Engineer: What is the target?

Analyst: A DUF600 family protein from Frigoribacterium, possibly just one domain of it. The site combines a helical stretch near the N-terminus with a neighbouring strand and nearby loops.

Engineer: The target sequence is: MDVTRQQQLQNEIAATFAESLVDHDWAEATLFLIEVGSISRVWVDALDATGSARQGLSVPDVAPTGSLLRETMADPDKGAWFSLALTLTRDGSFTARFNLDRRVYDDAASPFEPGGAGEVPSDSDYLADLERFPRAEKYRPSWLPVG

The starting design, a 76-residue minibinder, is: MDDETTKGIILSSELFDKIVDALEKLEERDPELAEIFLEIFLEAKEAGAPEEIFEEILEAIEEAIEELEEEEEEED

Predicted starting complex, target first:
């Protein structure tokens, strides 16, 4: 039941994120997670009902769960995603979007990297990640390093 | 750009774990039926079904397991 493991891990990330928001005034919230080689980062944003950004949010401890989710979702041909954006609403619904083909932090306007100036994965980080999660040639974007 | 997307609704950890455990038990006895219930479960999550629907799914899986256990005892 590999699909049920993906669903469990996504539910755990979403539930942990929702718990971190319980004392905040929010209407829509997004958790961002990246993992490439040695680079791992989680951060969060939330907006209130007026569209104003909330400050002082706690970052939920979901990096280990996200790493397991990457392992679970990794495909022998497509590889593993580099970035996750998980959006919650207060009714408990969530949408998770996964980036398989864009550099992390390559564009500050990217939906997976808003406002991000975190540590940029090197070509070495991408090569290490590709050794762990190989890709068929047709699923390698042209910017990915060649070993 | 082809972003892969999944949708769901948060379930309590207890209920989620019970459903997964029940699906694993059912799979040991009847993999085809377990797959049918898995599809029902996933469709309900994507649709944002209320928690009562998931409780009904769990009960149906548990009932199917009981029926299969009774059949196995009769065949021995």
């Amino acid at each position: 039941m590999d699909v049920t493991r993906q669903q469990q891990l996504q539910n755990e990330i979403a539930a942990t994120f929702a718990e971190s928001l319980v004392d905040h005034d929010w209407a829509e919230a997004t958790l961002f997670l990246i993992e490439v080689g040695s680079i791992s980062r989680v951060w969060v944003d939330a907006l209130d009902a007026t569209g104003s950004a909330r400050q002082g949010l706690s970052v939920p401890d979901v990096a280990p769960t996200g790493s397991l989710l990457r392992e679970t979702m990794a495909d022998p041909d497509k590889g593993a995603w580099f970035s996750l954006a998980l959006t919650l609403t207060r009714d408990g619904s969530f949408t998770a979007r996964f980036n398989l083909d864009r550099r992390v932090y390559d564009d500050a306007a990217s939906p997976f990297e808003p406002g991000g100036a975190g540590e940029v994965p090197s070509d070495s980080d991408y090569l290490a990640d590709l050794e762990r999660f190989p890709r068929a040639e047709k699923y390698r974007p042209s910017w990915l390093p060649v070993g | 750009m082809d972003d892969e997307t999944t949708k769901g609704i948060i379930l309590s950890s207890e209920l989620f774990d019970k459903i997964v455990d029940a699906l694993e038990k059912l799979e040991e006895r009847d993999p085809e039926l377990a797959e049918i219930f898995l599809e029902i479960f996933l469709e309900a999550k994507e649709a944002g079904a209320p928690e009562e629907i998931f409780e009904e799914i769990l009960e149906a899986i548990e009932e199917a397991i009981e029926e299969l256990e009774e059949e196995e005892e009769e065949e021995d």

Analyst: All structures here are computed, so every binding outcome is a prediction rather than a measurement.

Engineer: Take the binder's aspartate 3 to proline with isoleucine 9 to lysine.

Analyst: Asp3 forms a salt bridge with target Arg102 and lies against Phe112, near the like-charged Asp101. Ile9 grazes the target's strand. The variant is a poorer predicted binder. Pro3 only brushes target Phe98, Lys9 gains nothing, and binder Glu4 leaves target Leu100. The lost salt bridge may matter, but neither mutation is isolated.

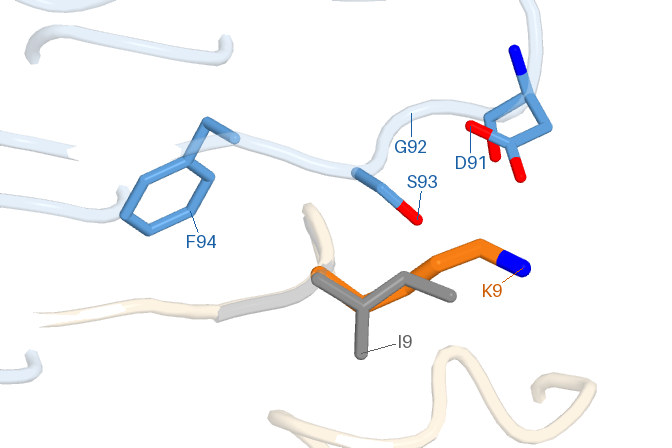
Isoleucine 9 to lysine beside target Asp91 to Phe94, with the old side chain gray, the new orange and target residues blue. Each close-up shows one of several predicted models, with close polar atoms joined by dashes; only those that persist from model to model count as bonds in the text.

Engineer: What about leucine 11 to phenylalanine?

Analyst: Leu11, in a loop, hydrogen-bonds through its backbone to target Asn11. This is a much poorer predicted binder, with no reliable placement on the target. A backbone bond alone doesn't explain that.

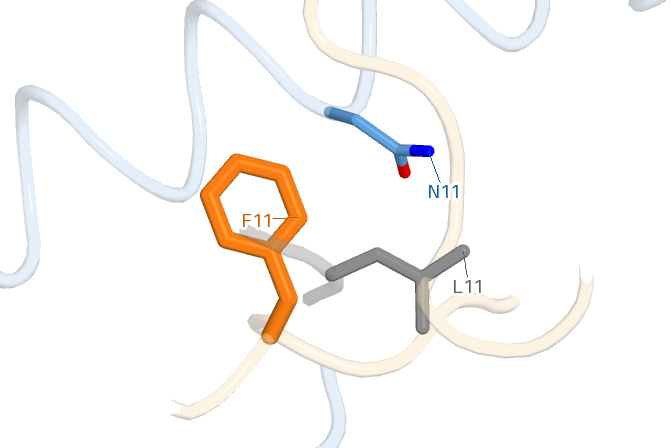
Leucine 11 to phenylalanine near target Asn11.

Engineer: And leucine 42 to phenylalanine?

Analyst: Leu42, in the second helix, rests against target Val3 and Gln7. Predicted binding is essentially unchanged. Phe42 keeps both contacts and adds target Thr4, suggesting room for a ring but little reward.

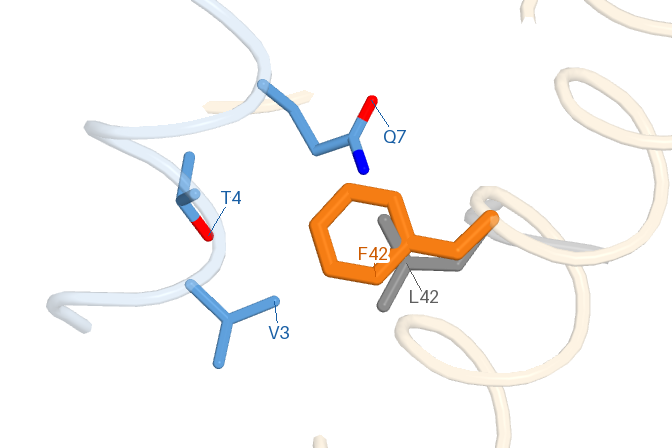
Leucine 42 to phenylalanine with target Val3, Thr4 and Gln7.

Engineer: Glycine 8 to leucine?

Analyst: Gly8, in the binder's strand, shares a backbone hydrogen bond with target Phe94. The result is a far poorer predicted binder whose position is uncertain. A bulky side chain may obstruct the strand pairing.

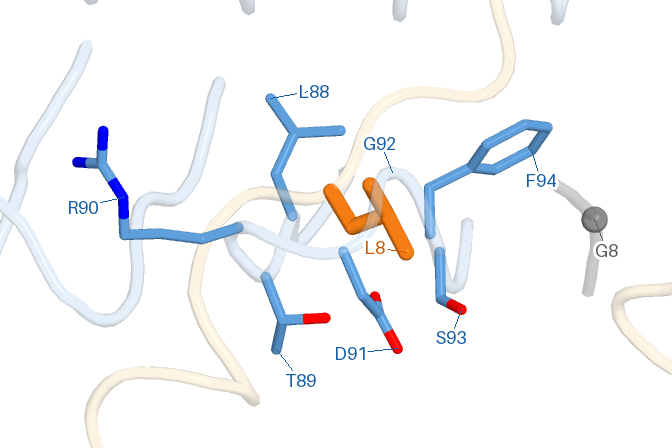
Glycine 8 to leucine, overlaid on the earlier pose, beside target Leu88 to Phe94.

Engineer: Suppose aspartate 3 to valine accompanies threonine 6 to isoleucine.

Analyst: Asp3 has its salt bridge to target Arg102. Thr6 hydrogen-bonds to target Gln10 and pairs backbones with Ala96. Together they give a poorer predicted binder, lacking a dependable pose. Both replacements remove polar groups, so either could be responsible.

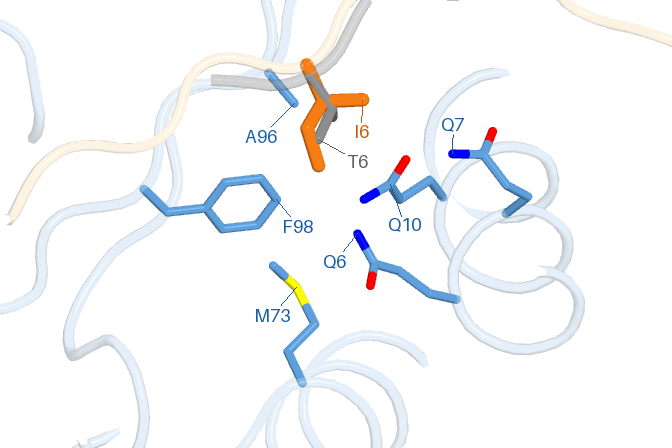
Threonine 6 to isoleucine near target Gln10, Ala96 and Phe98.

Engineer: How about lysine 7 to isoleucine with glycine 8 to leucine?

Analyst: Lys7 skims target Phe94 and Thr95, while Gly8 pairs with Phe94. This variant is a much poorer predicted binder and cannot be placed confidently. Leu8 does similar damage alone, and Ile7 offers no rescue.

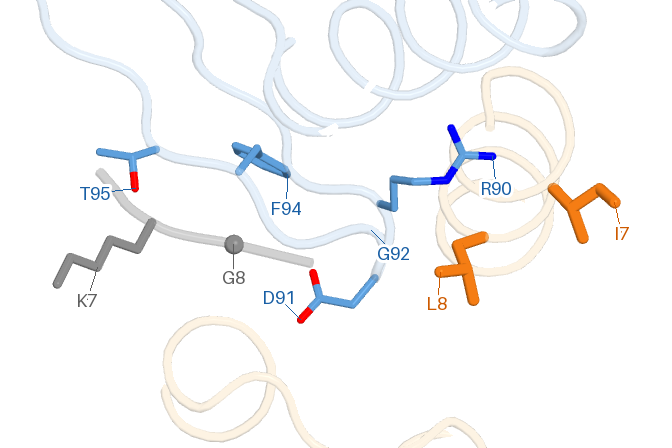
Lysine 7 to isoleucine and glycine 8 to leucine, overlaid on the earlier pose, near target Phe94 and Thr95.

Engineer: Isoleucine 10 to valine, plus leucine 42 to methionine?

Analyst: Ile10 nestles against target Ala14, Ala15, Gly92 and Phe94, and pairs backbones with Gly92. Leu42 meets target Val3 and Gln7. A far poorer predicted binder results, with no trustworthy pose. Valine may underfill the hydrophobic patch between the target's helix and strand, though Met42 could contribute.

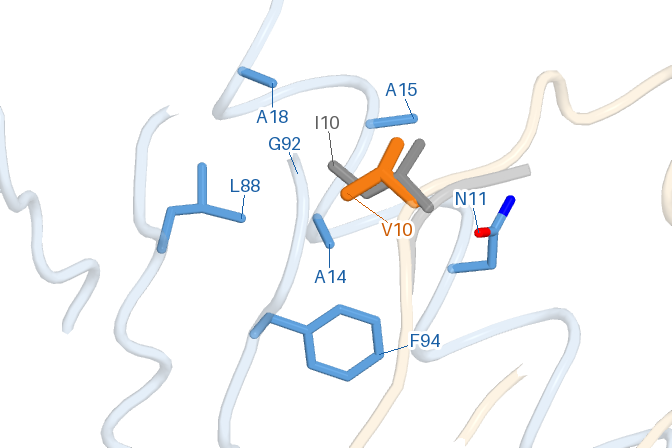
Isoleucine 10 to valine among target Ala14, Ala15, Gly92 and Phe94.

Engineer: What does leucine 11 to arginine do?

Analyst: Leu11 has its backbone bond to target Asn11. Arginine makes a much poorer predicted binder, without a settled placement. Perhaps the side chain influences the loop's shape, but the contacts don't say.

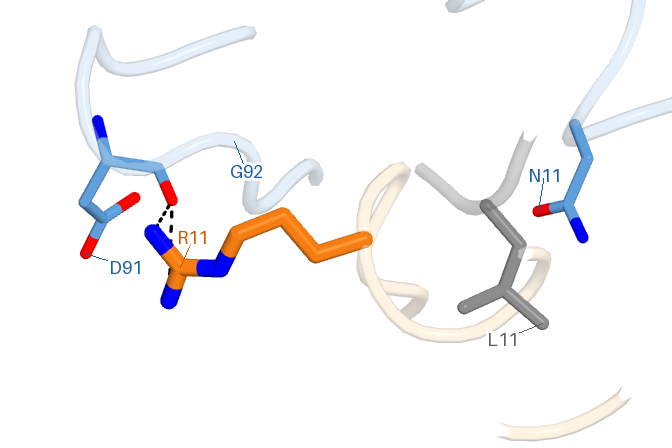
Leucine 11 to arginine near target Asn11, Asp91 and Gly92.

Engineer: And lysine 7 to serine with aspartate 17 to serine?

Analyst: Lys7 lightly contacts the target's strand, and Asp17, in the first helix, hydrogen-bonds to target Gln8. The pair yields a poorer predicted binder. Ser7 gains a hydrogen bond to target Thr95, but Ser17 scarcely reaches Gln8, and binder Ile10 loses target Phe94. Those losses plausibly outweigh the gain.

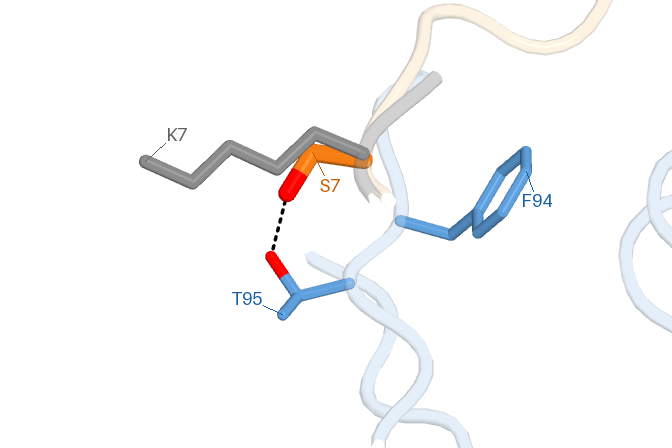
Lysine 7 to serine beside target Phe94 and Thr95.

Engineer: Consider leucine 11 to histidine with lysine 45 to arginine.

Analyst: Leu11 bonds to target Asn11, and Lys45, in the second helix, brushes target Gln7 and Asn11. This is a far poorer predicted binder, its pose unresolved. Earlier substitutions cast suspicion on His11, but Arg45 isn't tested separately.

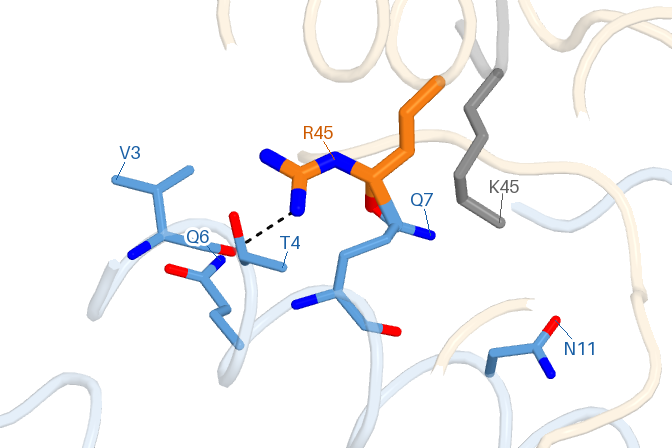
Lysine 45 to arginine near target Gln7 and Asn11.

Engineer: Glutamate 27 to valine and leucine 38 to methionine?

Analyst: Both original helix residues lean on target Met1. The variant is neither a better nor a poorer predicted binder. Val27 largely withdraws from Met1, while Met38 keeps it and adds target Thr4. The effects may cancel, or both may be small.

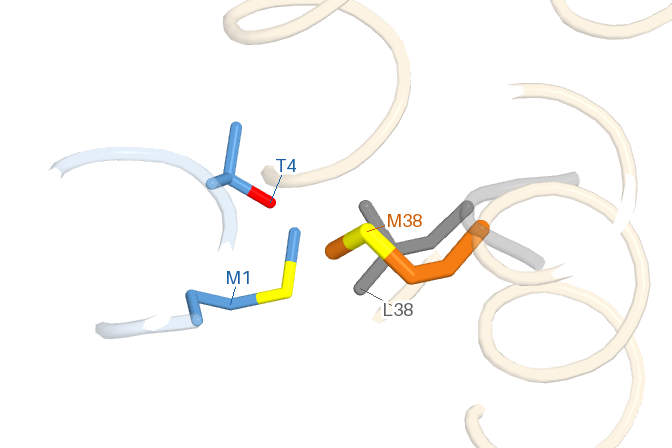
Leucine 38 to methionine with target Met1 and Thr4.

Engineer: What of glycine 8 to leucine with isoleucine 10 to glutamine?

Analyst: Gly8 pairs with target Phe94, and Ile10 occupies the hydrophobic patch. They give a much poorer predicted binder with no credible placement. Polar glutamine seems ill-suited there, but Leu8 alone could account for this.

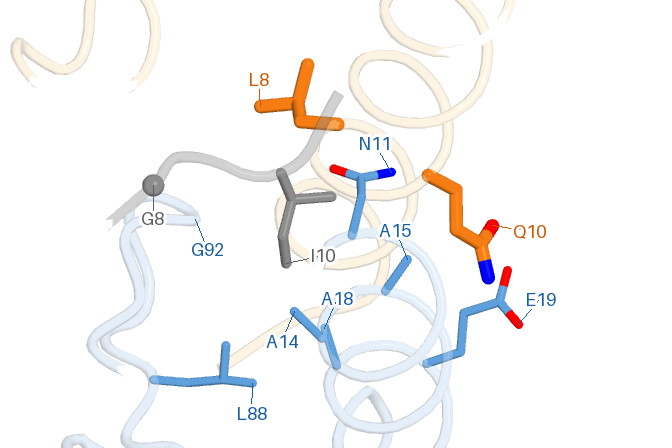
Glycine 8 to leucine and isoleucine 10 to glutamine, overlaid on the earlier pose, near target Ala14, Ala15 and Gly92.

Engineer: Leucine 11 to threonine?

Analyst: The incumbent is still the starting design, with Leu11's backbone bonded to target Asn11. Threonine produces a far poorer predicted binder, with an uncertain pose. It is smaller than leucine, so excess bulk can't explain every loss here.

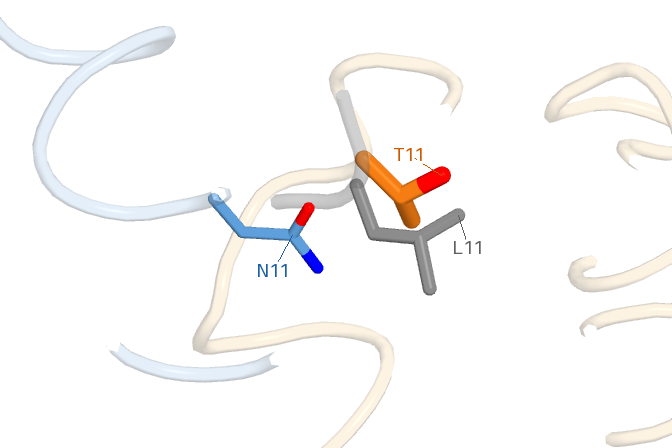
Leucine 11 to threonine near target Asn11.

Engineer: How about glutamate 4 to asparagine with leucine 23 to phenylalanine?

Analyst: Glu4 forms a salt bridge with target Lys78, pairs backbones with Phe98 and contacts Leu100. Leu23, in the first helix, grazes target Met1 and Thr4. This variant is a better predicted binder and becomes the incumbent. Asn4 loses only the salt bridge, and Phe23 settles against Met1. Binder Phe41 gains target Gln7, and binder Asp3 no longer sits near target Asp101. Closer packing and less repulsion may help, though neither mutation earns sole credit.

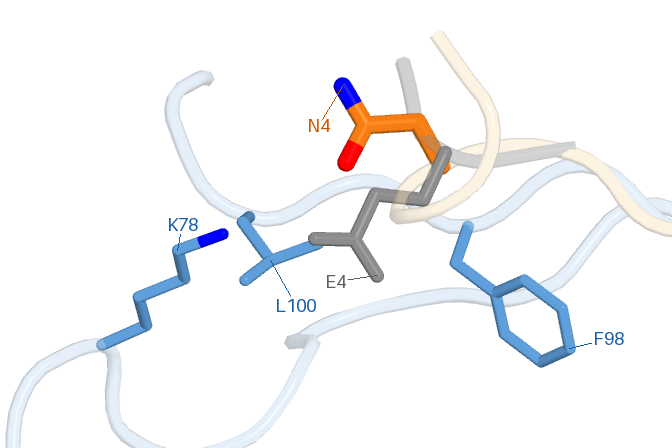
Glutamate 4 to asparagine with target Lys78, Phe98 and Leu100.

Engineer: On that incumbent, phenylalanine 16 to methionine?

Analyst: Phe16, in the first helix, lies against target Gln7, Gln8 and Asn11. Methionine makes a much better predicted binder and is carried forward. It keeps those contacts, while binder Val20 meets target Gln8 and binder Lys45 hydrogen-bonds to target Asn11. A slimmer, flexible side chain probably lets the helices seat more snugly.

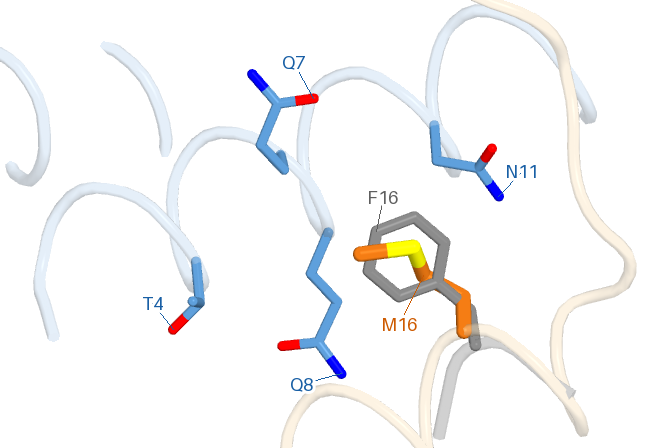
Phenylalanine 16 to methionine with target Thr4, Gln7, Gln8 and Asn11.

Engineer: And leucine 11 to threonine in this background?

Analyst: Leu11 still bonds to target Asn11. The variant is a comparable predicted binder, so the incumbent stays. Thr11 preserves the backbone bond, and binder Ile10 trades target Phe94 for Leu88. The improved interface may tolerate a change the starting design cannot.

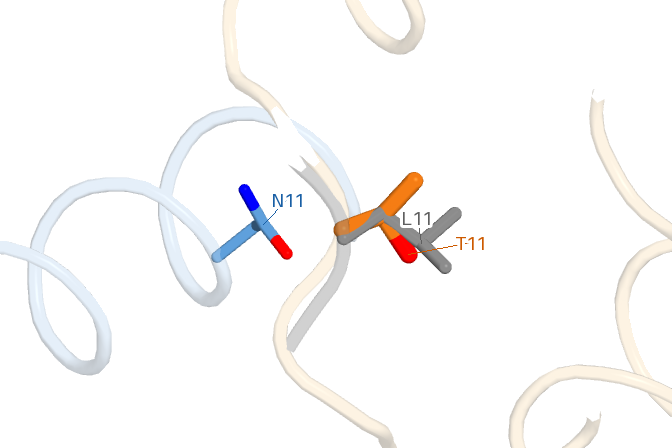
Leucine 11 to threonine beside target Asn11.

Engineer: Which design is best overall?

Analyst: The one combining glutamate 4 to asparagine, leucine 23 to phenylalanine and phenylalanine 16 to methionine. It is a far better predicted binder than the start, with a confidently modelled interface: MDDNTTKGIILSSELMDKIVDAFEKLEERDPELAEIFLEIFLEAKEAGAPEEIFEEILEAIEEAIEELEEEEEEED

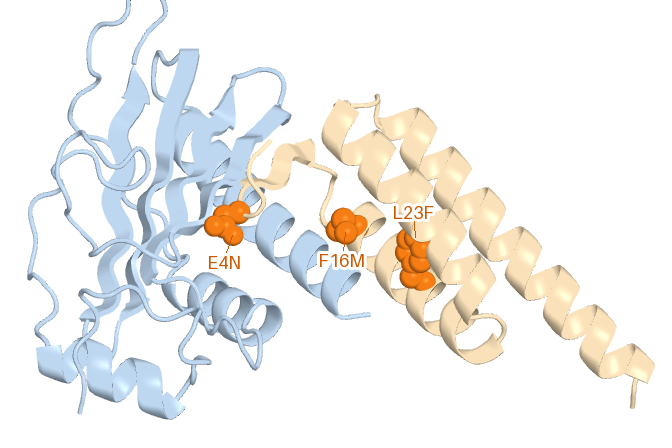
The final complex, with the target pale blue, the binder pale orange and the changed side chains as orange spheres.

Engineer: So what does this target want from a binder?

Analyst: The predictions favor backbone pairing from binder positions 4, 6, 8 and 10 to target Phe98, Ala96, Phe94 and Gly92. They favor glycine at 8 and, less certainly, hydrophobic isoleucine at 10. Against the target's N-terminal helix, the clearest preference is flexible methionine over phenylalanine at binder position 16. The best design also uses the binder's polar Thr6, Asp17 and Lys45 for hydrogen bonds, and its nonpolar Val20, Phe23, Leu38, Phe41 and Leu42 for packing.

The predictions argue against leucine at binder position 8. Removing Asp3 or Asp17 looks risky, although both change only in paired mutations. Leucine is the safest choice at 11, where every replacement hurts the starting design and threonine is merely tolerated in the improved one.